# Mutating a minibinder against 1-pyrroline-5-carboxylate dehydrogenase

The target is 1-pyrroline-5-carboxylate dehydrogenase from Gammaproteobacteria.

Target sequence: MYIRVYTNRFVIRAFGEPEIEIEGTPDKPFTTERLLVGSFQEAEKTLSQGIKKSLGSGLIKKTPVVVIHPKEKTEGGLSEVEVKVFRELALGSGAAKVVVHEGSELTKDEVLEKLKNA

Starting binder sequence: SEYAAALDLINDMRALRAKMARLLREAREDGVNREARLAKLRRKAEDQGEQLLDFFGYYVKKSSLSEGEKASLRRDMKEAVRALDELIAESAQ

All structures and binding effects described here are computed predictions, not measurements.

1. Binder Q51, on helix 2, touches target L35, V81 and V85 and hydrogen-bonds to the backbone of target V37. Is Q51L predicted to improve on the starting design, the first reference? Yes, it is an improvement. Leucine gives up the hydrogen bond but keeps the other contacts and rests against target V37 and E82, while binder L52 now reaches target V81. This largely nonpolar patch probably suits a hydrocarbon better than an amide. The candidate becomes the reference.

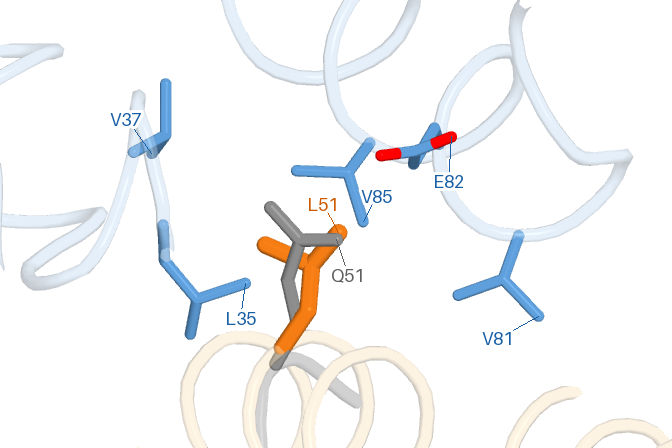
Q51L beside target L35, V37, V81, E82 and V85, with the old side chain gray, the new one orange and target residues blue. Only one of the repeated predictions is pictured each time, with dashes for its possible hydrogen bonds; the text goes by what most predictions agree on, which may be fewer bonds.

2. Binder D47, on helix 2, lies against target R34 and L35 and forms a salt bridge with the arginine. Is the D47E candidate a stronger or weaker binder than the reference? It is predicted to be far weaker. Glutamate still touches R34 but loses the bridge and the L35 contact. Binder E50 pairs with R34 instead, and binder L52 leaves target V81. Since the charge is unchanged, the extra length probably spoils the fit.

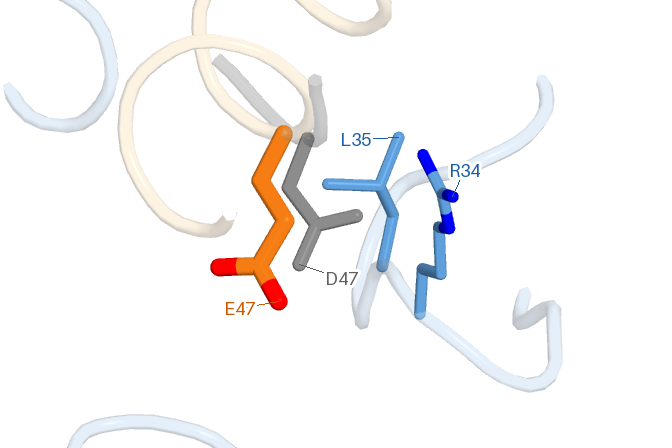
D47E beside target R34 and L35.

3. Binder F55, on helix 2, contacts target F40 and E88. True or false: compared with the reference, F55L changes binding very little? False; predicted binding improves. Leucine keeps both neighbors, and binder Y59 gains a hydrogen bond to E88. A smaller hydrophobic side chain may let the helix settle more comfortably, although the contacts do not establish the cause. The reference now carries Q51L and F55L.

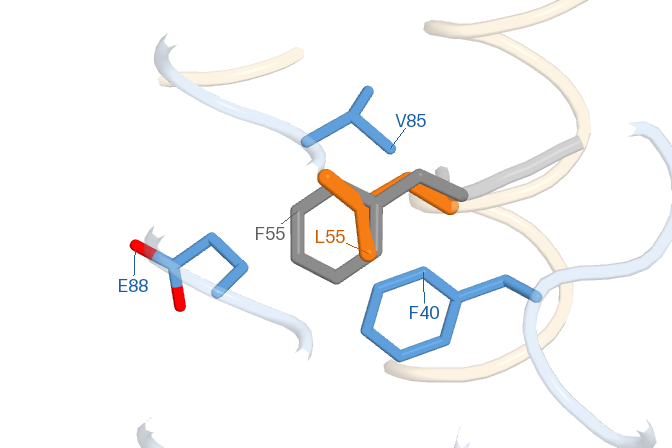
F55L with target F40, V85 and E88.

4. Binder Y59, on helix 2, hydrogen-bonds to target E88. Is Y59H likely to harm binding? No, it is predicted to be neutral. Histidine makes the same link, so either polar ring seems adequate. Target E44 loses its hydrogen bond with binder Y58 and its salt bridge with binder K62, apparently at little cost. The reference stays.

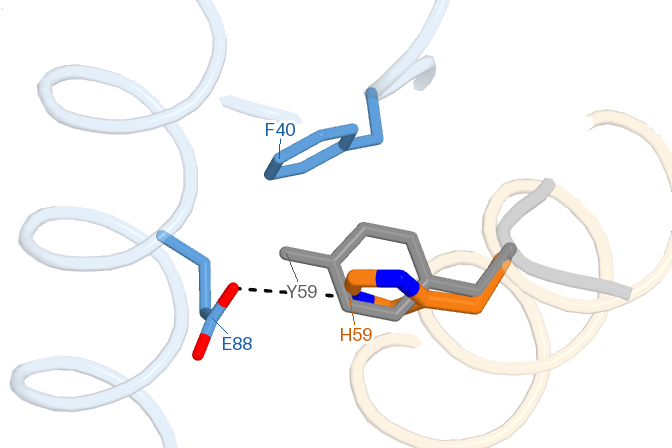
Y59H near target F40 and E88.

5. Binder L9, on helix 1, leans against target K84. Is the L9E candidate predicted to be an improvement on the reference? No, it is roughly equal. Glutamate forms a salt bridge with K84, while binder Y58 and K62 lose their polar links to target E44. The new charge pair may only just repay those losses and the cost of displacing water. The mutation is not kept.

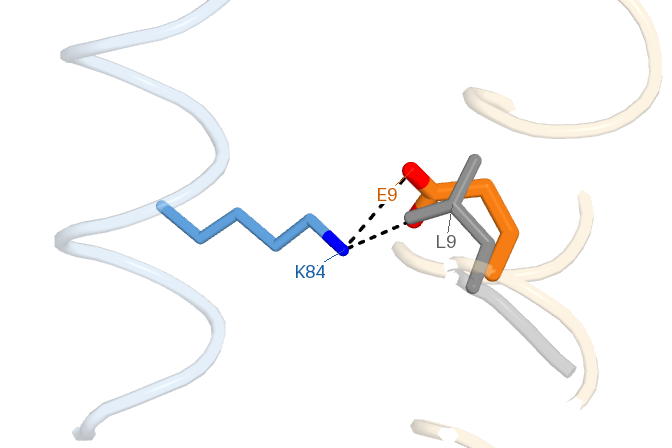
L9E beside target K84.

6. With binder L9 still resting on target K84, does L9F give a stronger or weaker binder than the reference? A weaker one, by prediction. Phenylalanine touches target E88 as well as K84, and binder Y59 loses its hydrogen bond to E88. The bulky ring may crowd that carboxylate without offering it a polar partner, so an added contact need not be a gain.

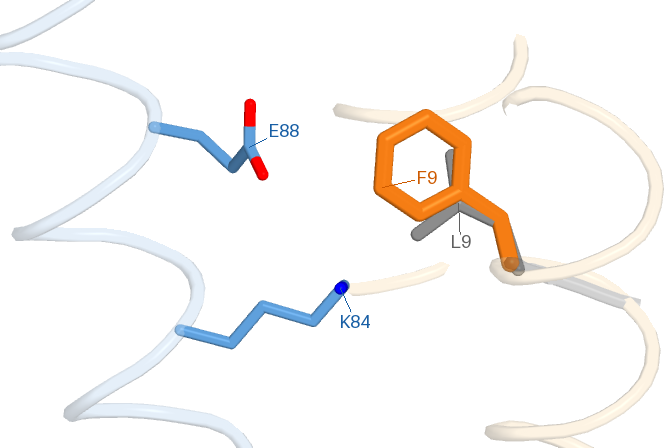
L9F with target K84 and E88.

7. Binder Q48, on helix 2, touches target S79 and V81. True or false: Q48V leaves binding much as it is in the reference? False; predicted binding deteriorates sharply. Valine retains only V81, and the binder shifts on the target. Binder E50 loses target L35, binder L51 loses V81, and binder Y59 loses its bond to target E88. A nonpolar side chain that branches close to the backbone probably suits neither the serine nor the helix.

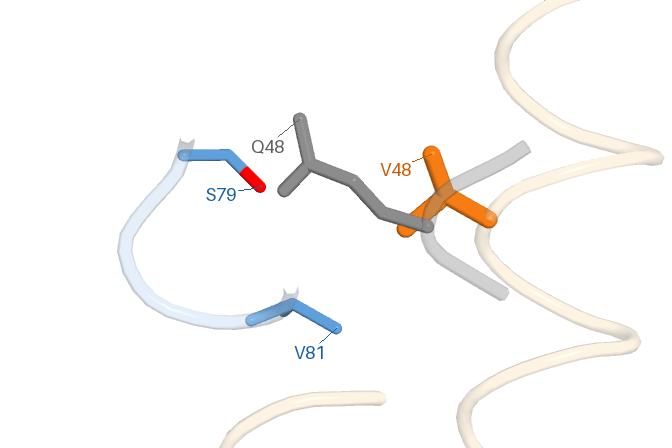
Q48V beside target S79 and V81.

8. Binder K61, toward the end of helix 2, only grazes target Q41. Is K61R likely to be harmful? No, its expected effect on binding is neutral. Arginine hydrogen-bonds to Q41, but the salt bridge between binder K62 and target E44 disappears. One peripheral polar contact may simply offset another, and the reference is unchanged.

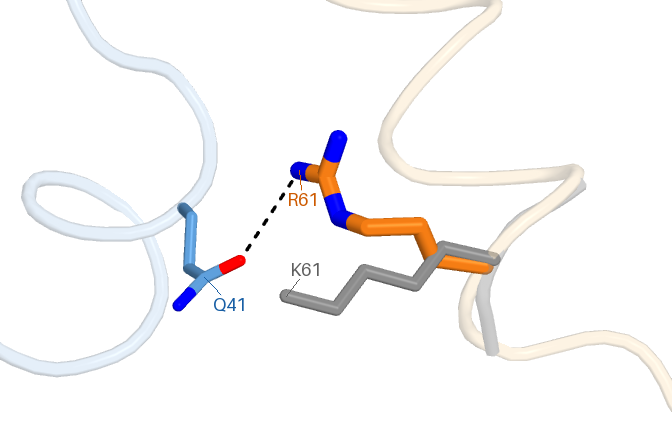
K61R near target Q41.

9. Binder Y58, on helix 2, lies across target F40, Q41 and E44 and hydrogen-bonds to the glutamate. Is Y58H predicted to improve on the reference? No, the two are about equal. Histidine reproduces all these contacts, though binder Y59 loses its bond to target E88. A smaller polar ring appears able to do tyrosine's job. The reference keeps Y58.

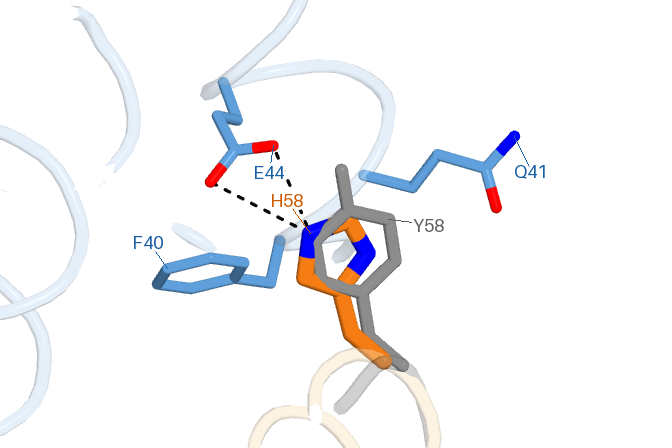
Y58H with target F40, Q41 and E44.

10. Binder R43, on helix 2, sits against target R34. Is the R43V candidate stronger or weaker than the reference? Neither; its computed binding is about on par. Valine also touches R34. Removing one of two neighboring positive charges might seem helpful, but the result suggests that any repulsion here is mild. The mutation is not carried forward.

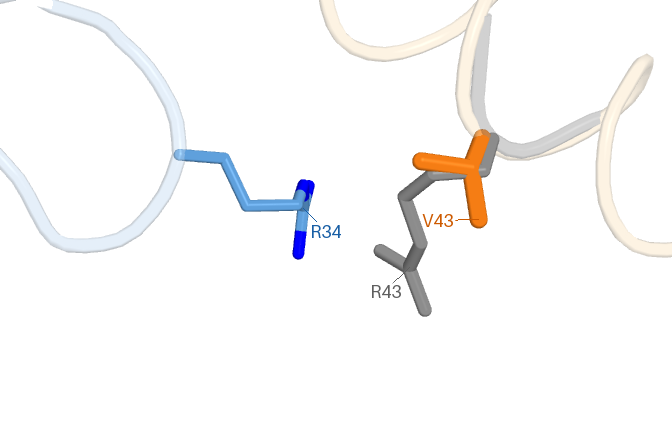
R43V beside target R34.

11. Binder L9 meets target K84 through a nonpolar contact. True or false: relative to the reference, L9D changes predicted binding very little? True. Aspartate forms a salt bridge with K84, which binder L55 now touches too. Binder Y59 trades its hydrogen bond to target E88 for one to target E44 and contacts target F40. As with glutamate, pairing with the lysine seems worth no more than leucine's contact, and L9 stays.

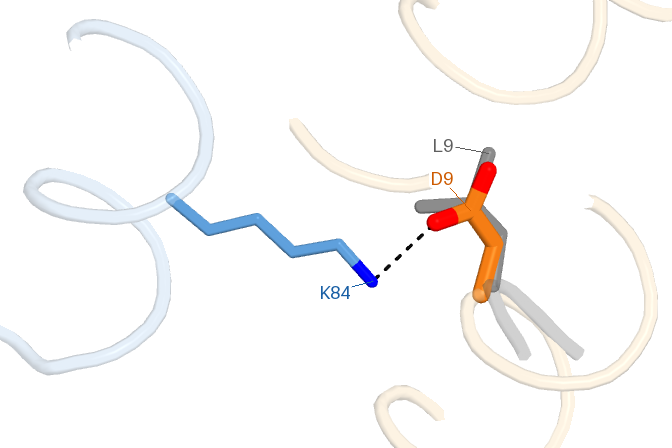
L9D beside target K84.

12. Binder D47 touches target L35 and pairs with the charge of target R34. Is D47Y likely to harm binding? Yes, it is predicted to be harmful. Tyrosine keeps L35 but loses R34, which also parts from binder R43 and bridges to binder E50. Both mutations at position 47 suggest that this substitute bridge cannot replace the aspartate's. Retaining L35 may explain why tyrosine costs less than glutamate.

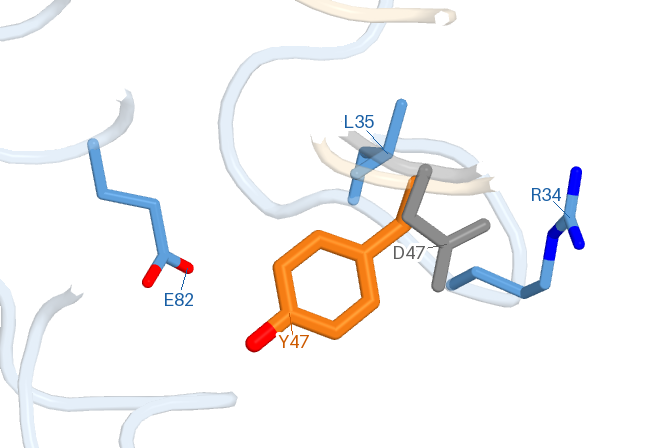
D47Y with target R34, L35 and E82.

13. Binder Y58 covers target F40, Q41 and E44, with a hydrogen bond to E44. Is the Y58V candidate predicted to be an improvement? No, it is a step backward. Valine keeps F40 and Q41 but loses E44 entirely. Binder D54 gains contact with F40, and binder Y59 loses its bond to target E88. Other candidates shed either hydrogen bond harmlessly, so the missing ring, with its reach and broad surface, is the likelier cause.

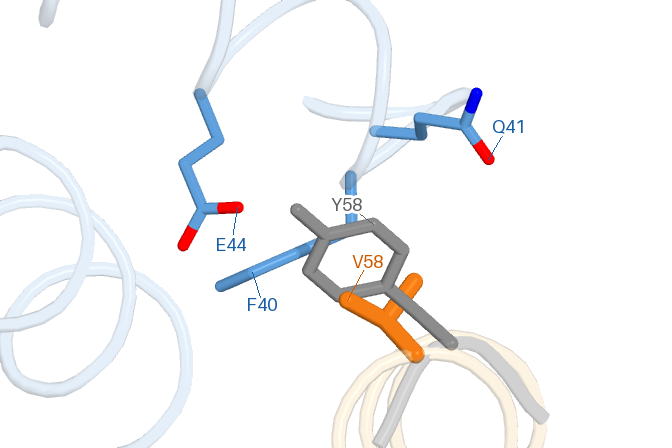
Y58V with target F40, Q41 and E44.

14. L9N puts a small amide where binder L9 touches target K84. Is this candidate stronger or weaker than the reference? Neither; modelled binding is about level. Asparagine hydrogen-bonds to K84 and binder L55 gains contact with it, while binder Y58 and K62 lose their polar links to target E44. Position 9 seems to accept varied chemistry in a side chain of modest size. The reference stands.

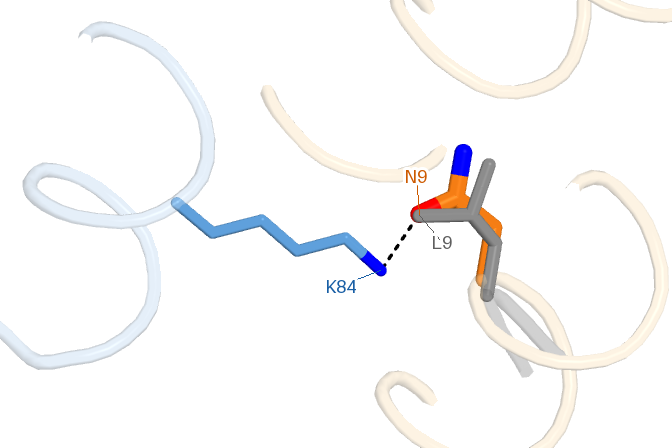
L9N beside target K84.

15. Binder D12, on helix 1, forms a salt bridge with target K84. True or false: D12Y makes little difference to predicted binding? True. Tyrosine lies against K84 while binder D8 takes over the bridge, which probably cushions the change. Binder Q48 now meets target S79 through a hydrogen bond, binder L55 reaches target V85, and binder Y59 loses its bond to target E88. The reference retains D12.

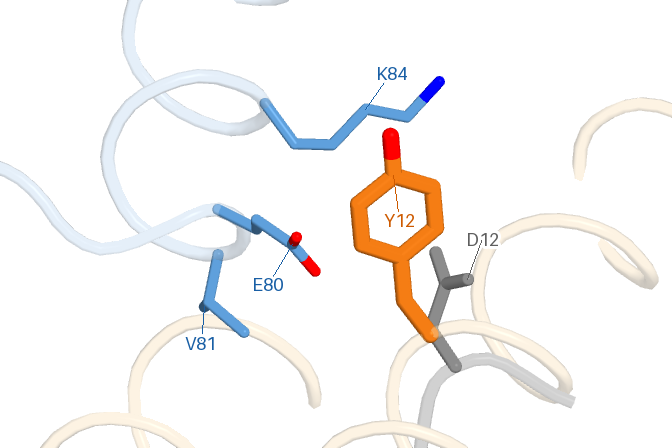
D12Y near target E80, V81 and K84.

16. D12P replaces that same binder aspartate, the charged partner of target K84. Is it likely to harm binding? Yes, and the predicted harm is large. Proline hardly reaches K84, and no replacement bridge appears. Binder Q48 loses target S79 and binder Y59 its bond to target E88, though binder L55 gains target V85. Since tyrosine is tolerated, much of the damage probably comes from proline, which lacks a backbone NH, disturbing helix 1.

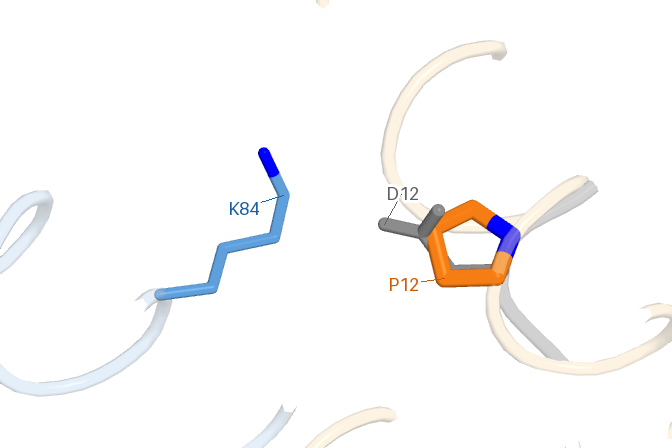
D12P beside target K84.

17. Binder L52, on helix 2, rests against target V81. Is L52Q predicted to improve on the reference? No, it is a large step backward. Glutamine only brushes V81, and binder Q48 loses that residue too. Binder L9 leaves target K84, and binder Y59 loses its bond to target E88. A polar amide is probably a poor partner for valine, and the scattered losses suggest that leucine helps seat both helices.

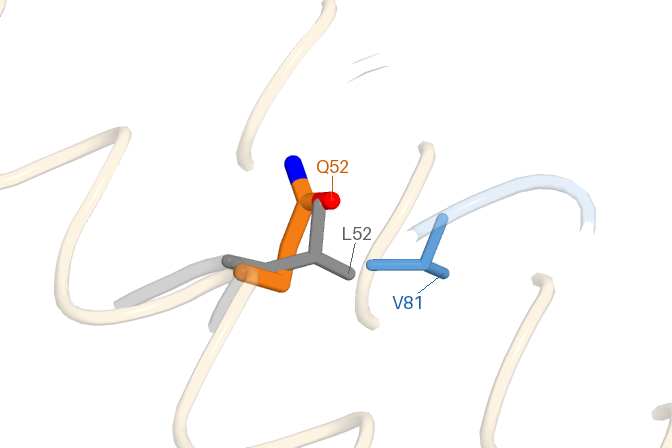
L52Q beside target V81.

18. Binder Q48 lies against target S79 and V81. Is the Q48D candidate a stronger or weaker binder than the reference? It is predicted to be stronger. Aspartate keeps V81 and hydrogen-bonds to S79. It also comes close to the negative charge of target E82, but binder K44 forms a salt bridge with that glutamate, perhaps easing the repulsion. Unlike valine, a short hydrogen-bond acceptor seems well matched to the serine. This candidate becomes the reference.

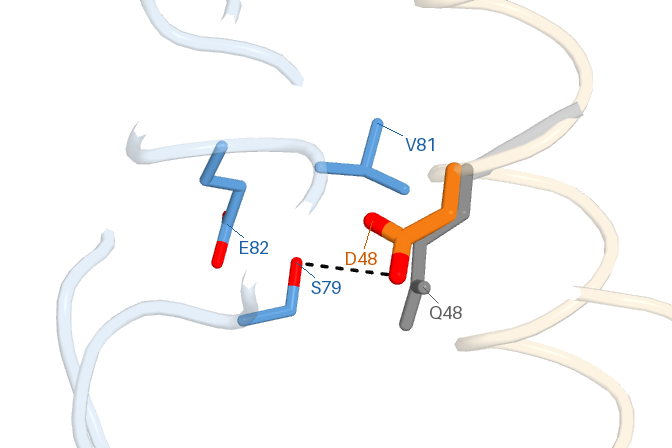
Q48D with target S79, V81 and E82.

The best design overall carries Q48D, Q51L and F55L. It is predicted to bind far better than the starting design, and its interface is modelled with confidence.

Final binder sequence: SEYAAALDLINDMRALRAKMARLLREAREDGVNREARLAKLRRKAEDDGELLLDLFGYYVKKSSLSEGEKASLRRDMKEAVRALDELIAESAQ

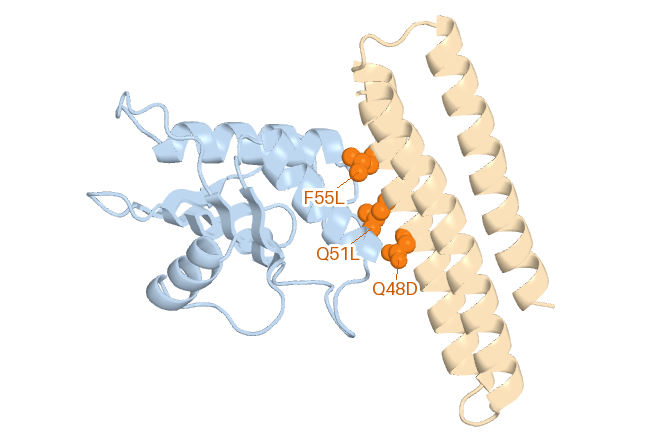
The whole final complex, with the target pale blue, the binder pale orange and the side chains changed by Q48D, Q51L and F55L as orange spheres.

The predictions favor an interface carried mainly by binder helix 2, with leucines at its center. Binder L51 meets the nonpolar patch of target L35, V81 and V85, binder L52 adds to the contact with V81, and binder L55 suits target F40 and E88 better than phenylalanine does. Beside them, the predictions favor short acidic side chains: aspartate at binder position 47 for target R34, and at 48 for target S79, with binder K44 pairing with target E82. Binder position 58 does best with a polar ring, tyrosine or histidine, across target F40, Q41 and E44.

The edges are more forgiving. The mutations tried at binder positions 43, 59 and 61 leave predicted binding about level, as do small or acidic polar residues at 9 and tyrosine at 12, both facing target K84. In the binder, the predictions argue against a bulky ring at 9, proline at 12, larger side chains at 47, valine at 48 or 58, and a polar amide at 51 or 52.